Antibody replacements against UPF0434 protein EPN29_01445

The target was the bacterial UPF0434 protein EPN29_01445.

Target sequence: MKVGPVLLVEDYDAEVISEELLEVLACPKCHTKVEFKEPDRLRCPQCKVVYPIVDGIPVMLIEAAKPE

Starting antibody Fv, numbered sequentially along each chain: VH: EVQLVESGGGLVQPGGSLRLSCAASGYTISDYIMHWVRQAPGKGLEWVGYNNAYNGYTNYNEKFKGRFTISSDKSKNTAYLQMNSLRAEDTAVYYCSRESFLYGFDYWGQGTLVTVSS VL: DIQMTQSPSSLSASVGDRVTITCRASQAISSLLAWYQQKPGKAPKLLIYSASSLQTGVPSRFSGSGSGTDFTLTISSLQPEDFATYYCQEEFSTEYTFGQGTKVEIK

The two are predicted to dock like this:
Amino acid sequence: MKVGPVLLVEDYDAEVISEELLEVLACPKCHTKVEFKEPDRLRCPQCKVVYPIVDGIPVMLIEAAKPE
Amino acid sequence: EVQLVESGGGLVQPGGSLRLSCAASGYTISDYIMHWVRQAPGKGLEWVGYNNAYNGYTNYNEKFKGRFTISSDKSKNTAYLQMNSLRAEDTAVYYCSRESFLYGFDYWGQGTLVTVSS
Amino acid sequence: DIQMTQSPSSLSASVGDRVTITCRASQAISSLLAWYQQKPGKAPKLLIYSASSLQTGVPSRFSGSGSGTDFTLTISSLQPEDFATYYCQEEFSTEYTFGQGTKVEIK
Repeated sequence: MKVGPVLLVEDYDAEVISEELLEVLACPKCHTKVEFKEPDRLRCPQCKVVYPIVDGIPVMLIEAAKPE
Repeated sequence: EVQLVESGGGLVQPGGSLRLSCAASGYTISDYIMHWVRQAPGKGLEWVGYNNAYNGYTNYNEKFKGRFTISSDKSKNTAYLQMNSLRAEDTAVYYCSRESFLYGFDYWGQGTLVTVSS
Repeated sequence: DIQMTQSPSSLSASVGDRVTITCRASQAISSLLAWYQQKPGKAPKLLIYSASSLQTGVPSRFSGSGSGTDFTLTISSLQPEDFATYYCQEEFSTEYTFGQGTKVEIK
């Protein structure tokens, strides 16, 4: 049985967030527009915290914040 | 060193207006969230609201909506609390305080007294 | 809205006593809770942030514990300068609710 292009899709988990999504994402704590921080974080410059991106999905939860 | 100094408190009649100032030094106000907290004589602390000087976003305790406006002026490194339609129950010491998320309200001013009385 | 309830409202203790103050949140707030000390005529002072982290310059006799809804501030050996009112505050919501305070008096 051949394993087709589906396996290649599964390897994209580390892709960056689109510019369109980044334009509307805000810190859940202070509502500041977040900045992408390579490879897998979103930064709030006001709160000085980062939020994780897990499997390409932003985790924009107050309890997920970590010190930058 | 970081310092916060409130000013503009005083005696005002019911229905009157007053603008409080919070002058910050030792840091840039657009780098942190600035809060207003009040304390009526003999009572506990009550959160009034905050201003995000970076983007102008504000949030208020629902109790004060329509009467109080929080703002800032980055060029003066100063936050403001505009209070309108003042009532006797607004009599309190008003503090400004800097928030560092995950690290609490780490600096407070000494407060300014507002007395609302006939 | 999150409600923060402190117990007790006041207490009297002797120098050297272990003092415990509790704070209960009406819903889970993770560990996003701070403790403040306020002496008469002064602004509040941050003691503990993130439930258990000691602020720089705060004596090690102060400690905090808890997560979820139940939190505790402990003073392991009360000193004369600890005569004050203590407030908890949630930092989970965007409403920053304070507890009603606990007044600590020295016998």

Nothing was measured in a lab; every structure and every effect on binding was a computed prediction.

Round one made the replacements heavy L102->P, light L32->S and light E91->D. What they did, basically, was reduce predicted binding. Heavy L102 had rested against target V49, K66 and P67, light L32 had grazed target I62, and light E91 had a backbone hydrogen bond to target K29. The variant could not be placed reliably, so the cause stayed unclear. The starting design remained the parent sequence.

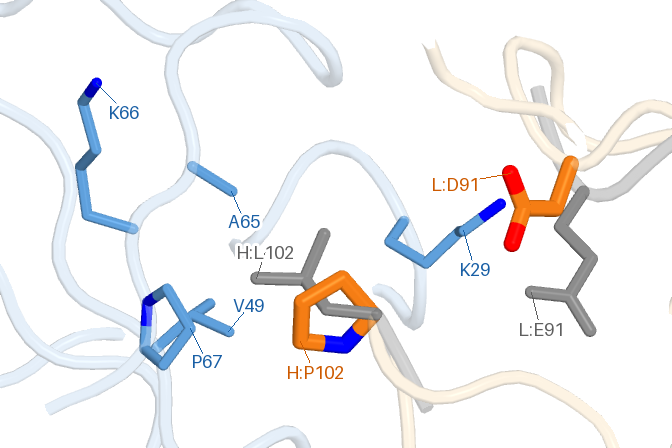
Heavy L102->P and light E91->D are shown near target K29, V49 and A65 to P67, with old side chains gray, new ones orange and target residues blue. Only one of the repeated predictions is pictured each time, with dashes for its possible hydrogen bonds; some don't hold up in repeat predictions, and the text doesn't count them.

Round two tried heavy D31->Q, E99->Y and L102->W, and the predicted verdict was inconsequential. Glutamine kept the backbone hydrogen bond to target K48, tyrosine leaned more fully on target K29, and tryptophan traded target V49 for A65. Heavy N52 lost its bond to the target C30 backbone. Gains and losses may have cancelled, and the parent sequence stood.

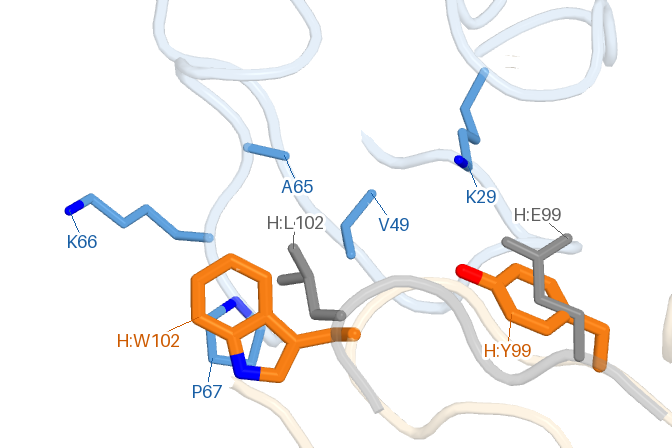
Heavy L102->W and E99->Y are shown with target K29, V49 and A65 to P67.

Round three brought heavy Y50->F, heavy S100->A and light L32->F, and predicted binding improved. Without its hydroxyl, heavy 50 settled against target C30. The alanine met target K48, where serine had no steady partner, and the light-chain ring reached target I62 and E63. Heavy F101 also gained a backbone-to-backbone hydrogen bond with target C47. Closer nonpolar packing was a plausible explanation, and all three entered the parent sequence.

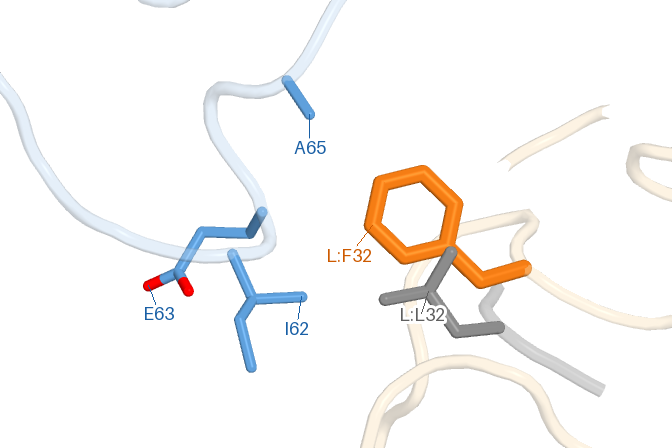
Light L32->F is shown with target I62, E63 and A65.

In round four, heavy Y57->P, F101->Q and L102->I hurt predicted binding badly. Y57 had covered target C30 and H31. In the third heavy loop, F101 had touched target K29, C47, V49, I62 and A65, with L102 packed alongside. No dependable complex emerged, but removing two contacting rings at once probably cost much of the packing. The variant was dropped.

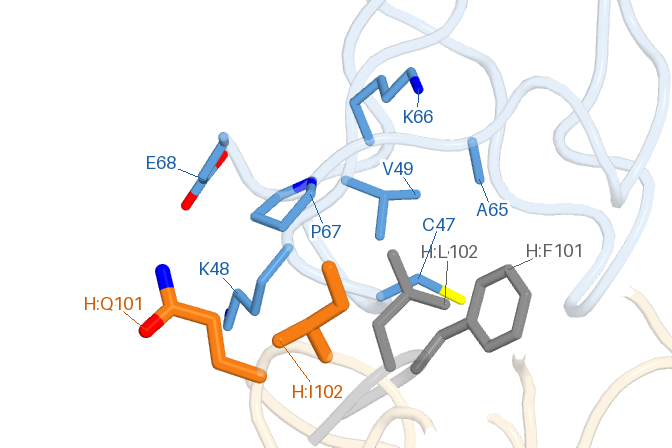
Heavy F101->Q and L102->I are laid onto the parent's pose near target C47 to V49 and A65 to E68.

Round five combined heavy F101->E, heavy Y103->D and light F32->L. For predicted binding, this was very harmful, and the binding geometry was left uncertain. Heavy Y103 had lain against target K48, and light F32 against target I62 and E63. Three rings disappeared, and a carboxylate at heavy 101 would presumably have suited its largely nonpolar surroundings poorly. None was kept.

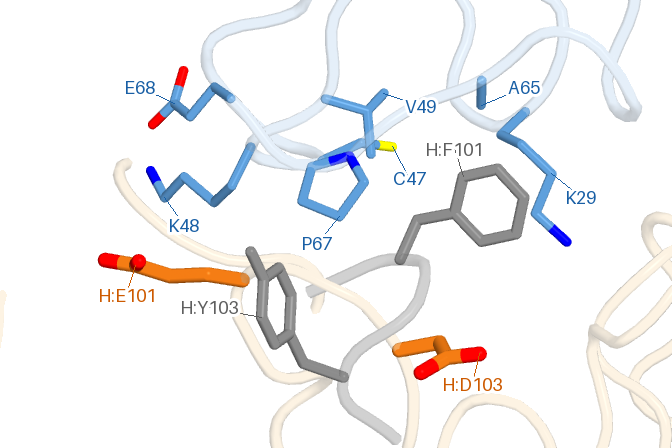
Heavy F101->E and Y103->D are laid onto the parent's pose near target K29, C47 to V49, A65, P67 and E68.

The round six variant, with heavy I33->L, light E91->N and light F92->L, probably bound better, according to the prediction. Heavy 33 stayed on target C30, and light 91 kept its backbone hydrogen bond to target K29 without needing a negative charge. Light L92 added target I62 to its E63 contact, while light F32 let go of I62. These small shifts did not clearly explain the gain. This became the parent sequence.

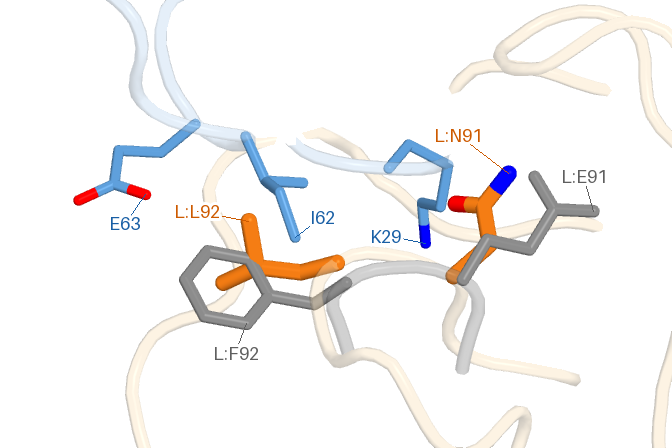
Light F92->L and E91->N are shown with target K29, I62 and E63.

Round seven made heavy Y32->F, Y54->L, F101->G and L102->P. What these did was boost predicted binding. F32 stayed on target K48, while L54 kept target Q46 and gave up T32. Glycine surrendered nearly all of F101's contacts, proline sat against target K48 and P67, and heavy A100 left K48. Meanwhile, light F32 moved from target E63 to V49 and A65, and heavy N52 gained a hydrogen bond to target Q46.

Apparently, removing the heavy-chain ring let the light-chain ring take over part of its patch, whereas glutamine or glutamate would still have occupied that space. Proline at heavy 102 had also appeared in round one, so its effect seemed to depend on its company. All four were carried forward.

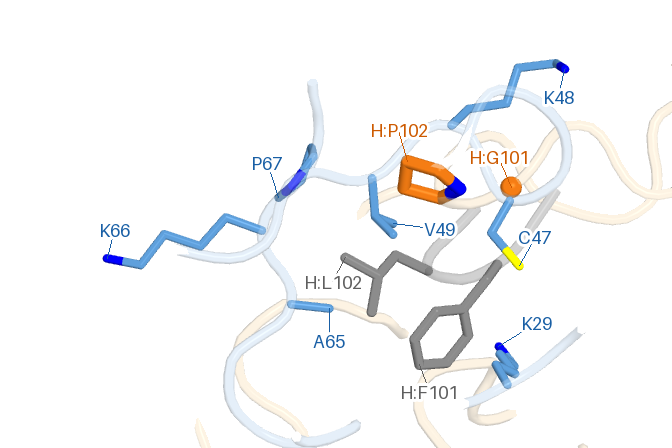
Heavy L102->P and F101->G are shown with target K29, C47 to V49 and A65 to P67.

Round eight tested heavy F32->N, N52->Y and L54->Y, and the predicted verdict was strongly detrimental. N52's small amide had hydrogen-bonded to target T32, Q46 and the C30 backbone, while F32 and L54 had packed against target K48 and Q46, respectively. There was no trustworthy new structure, but a bulky tyrosine seemed unlikely to reproduce that network. The parent sequence stayed.

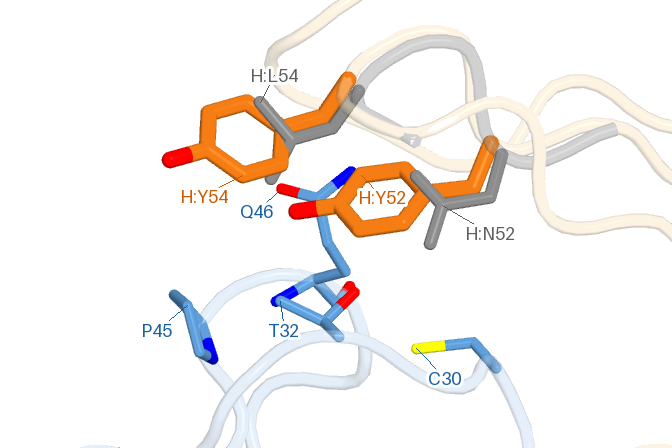
Heavy N52->Y and L54->Y are laid onto the parent's pose near target C30, T32, P45 and Q46.

Round nine brought heavy L54->F, heavy N55->D and light F32->M, and predicted binding worsened sharply. Heavy F54 only brushed target Q46. Aspartate, lacking asparagine's hydrogen-bond donor, lost the bonds to the backbone of target C30 and H31. Methionine held none of the ring's contacts with target V49, A65, K66 and P67, and light S93 lost its backbone bond to target K29. Both sides of the interface loosened, and the variant was discarded.

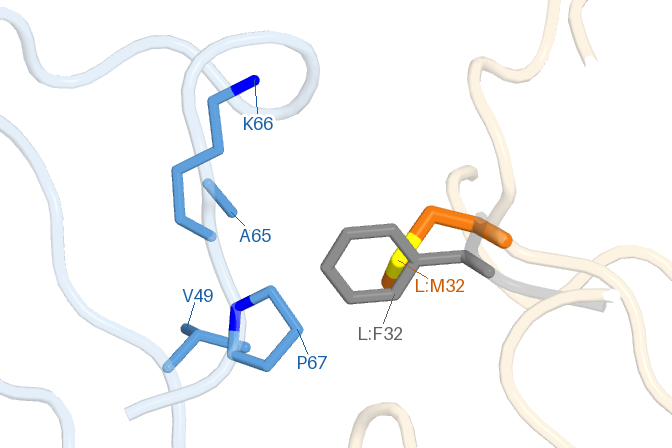
Light F32->M is shown with target V49 and A65 to P67.

In round ten, heavy L33->I, heavy P102->N and light S93->E greatly hurt predicted binding. Isoleucine added target Q46 to its C30 contact, but asparagine lost proline's packing against target K48 and P67. Light E93 gave up the backbone bond to target K29 and sat near target E63, where like charges probably repelled. Heavy F50 also left target C30, and light F32 left target V49 and K66. Nothing was retained.

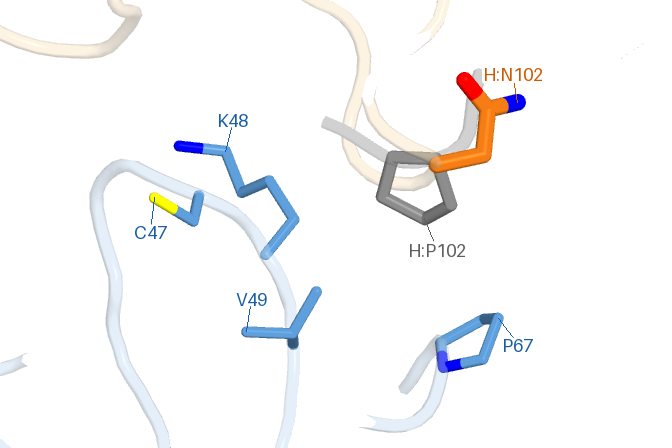
Heavy P102->N is shown with target C47 to V49 and P67.

Round eleven combined heavy S30->T, heavy Y57->H and light L92->I. For predicted binding, this was harmful. Threonine preserved the backbone bond to target Q46, and histidine kept its packing on target C30 and H31 while adding a hydrogen bond to H31. Light I92, however, lost target I62 and the backbone bond to target K29, perhaps because branching near the backbone altered the loop's fit. The parent sequence was unchanged.

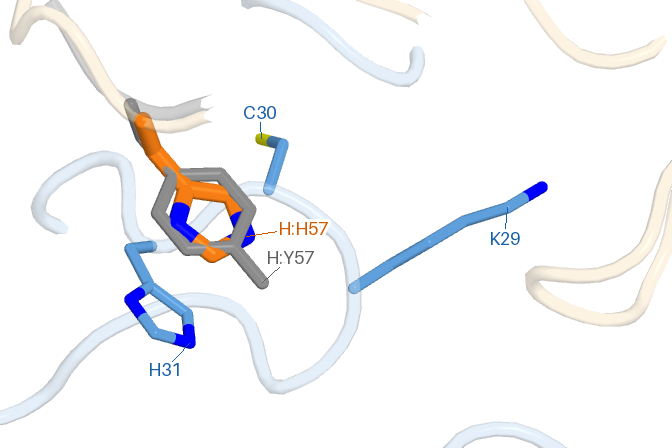
Heavy Y57->H is shown with target K29, C30 and H31.

The round twelve variant carried heavy N52->K, heavy E99->G, light L92->F and light T94->N, and was expected to bind far worse. No reliable arrangement was found. Long, charged lysine was probably a poor substitute in the heavy N52 network, but the other three residues had all touched target K29, heavy E99 only faintly, so no single cause stood out. It was set aside.

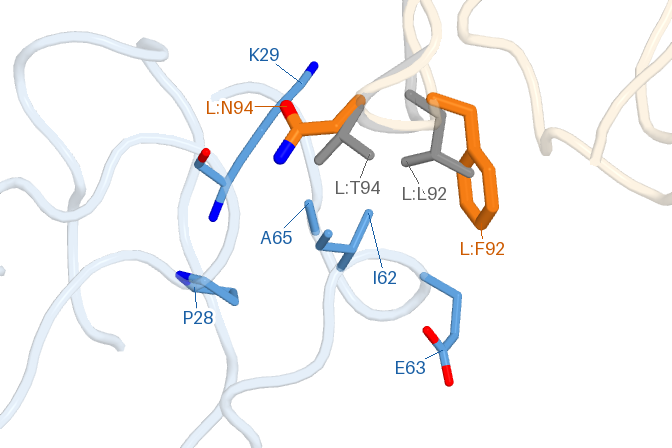
Light L92->F and T94->N are laid onto the parent's pose near target P28, K29, I62, E63 and A65.

Round thirteen made heavy S30->T, L33->F and N52->F, with light F32->I. What they did was cut predicted binding severely, leaving no credible complex. Two new rings may have crowded target C30, and phenylalanine could not supply heavy N52's side-chain hydrogen bonds. The light-chain ring covering target V49 and A65 to P67 was gone too. The parent sequence held.

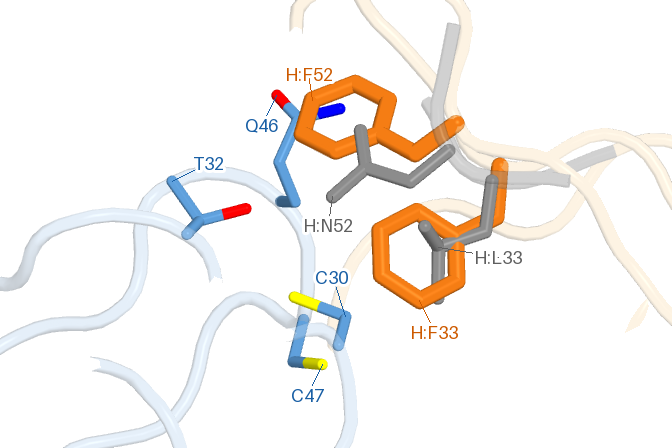
Heavy L33->F and N52->F are laid onto the parent's pose near target C30, T32, Q46 and C47.

Round fourteen tried light N91->P, T94->I and Y96->W, and the predicted verdict was little change. Proline kept the backbone bond to target K29, isoleucine shifted from K29 to target I62, and tryptophan packed against K29 without tyrosine's hydrogen bond. Light L92 lost its bond to K29 as well, but heavy E99 gained a salt bridge to it and heavy F50 packed against it. The lysine seemed to have swapped partners at little net cost, and the parent sequence was retained.

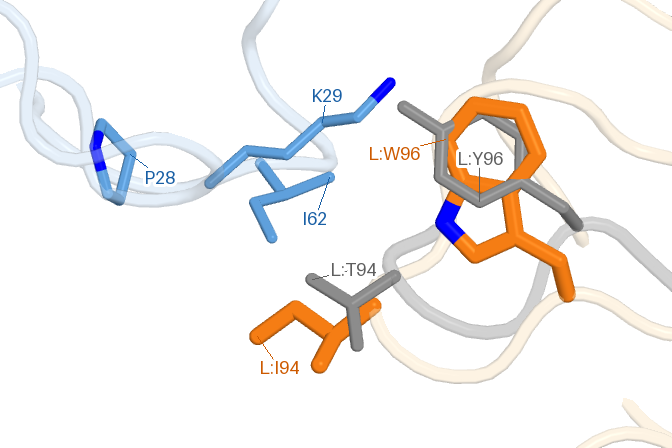
Light T94->I and Y96->W are shown with target P28, K29 and I62.

Round fifteen brought heavy S30->T, E99->D and Y103->S, and predicted binding improved. Threonine kept the backbone bond to target Q46. Neither D99 nor S103 touched the target steadily, and their predecessors had done little there. Elsewhere, heavy L33 gained target Q46 and heavy P102 gained target V49. The benefit was perhaps indirect, with smaller residues letting the third heavy loop settle. All three were kept.

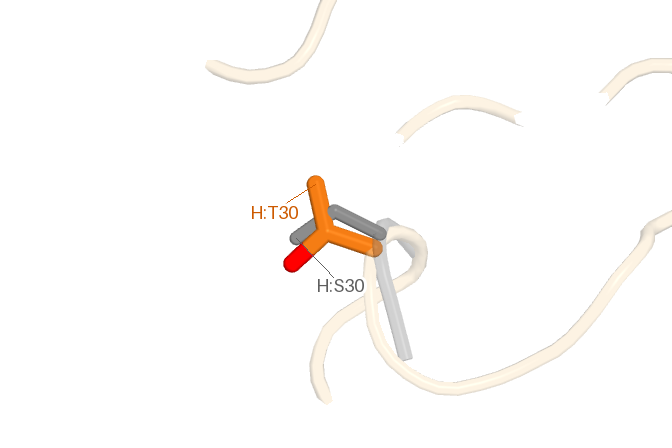
Heavy S30->T is shown, with no target residue close enough to be drawn.

That variant was the best overall, with a confidently modelled interface and far better predicted binding than the start.

Final sequence: VH: EVQLVESGGGLVQPGGSLRLSCAASGYTITDFLMHWVRQAPGKGLEWVGFNNALNGYTNYNEKFKGRFTISSDKSKNTAYLQMNSLRAEDTAVYYCSRDAGPSGFDYWGQGTLVTVSS VL: DIQMTQSPSSLSASVGDRVTITCRASQAISSFLAWYQQKPGKAPKLLIYSASSLQTGVPSRFSGSGSGTDFTLTISSLQPEDFATYYCQENLSTEYTFGQGTKVEIK

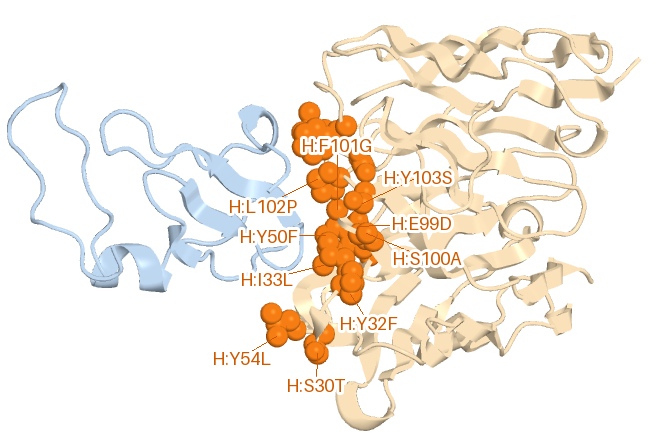
The final complex is shown with the target pale blue, the binder pale orange and side chains that differ from the start as orange spheres.

Because replacements always came in groups, the lessons remained inferences. Around target C30 to T32 and Q46, the predictions favored small hydrogen-bonding amides at heavy 52 and 55, flanked by leucines at heavy 33 and 54 and rings at heavy 50 and 57. Heavy 30 and 31 held target Q46 and K48 through backbone bonds, with heavy F32 packed against K48.

On target V49 and A65 to P67, they favored nonpolar cover from light F32 and heavy P102, with glycine at heavy 101 leaving room. Target K29 was held by backbone bonds from light 91 to 93 and by light T94 and Y96, while light L92 also covered target I62 and E63.

The predictions argued against bulky or charged residues at heavy 52, acids at heavy 55 or light 93, long polar side chains at heavy 101, and giving up the ring at light 32.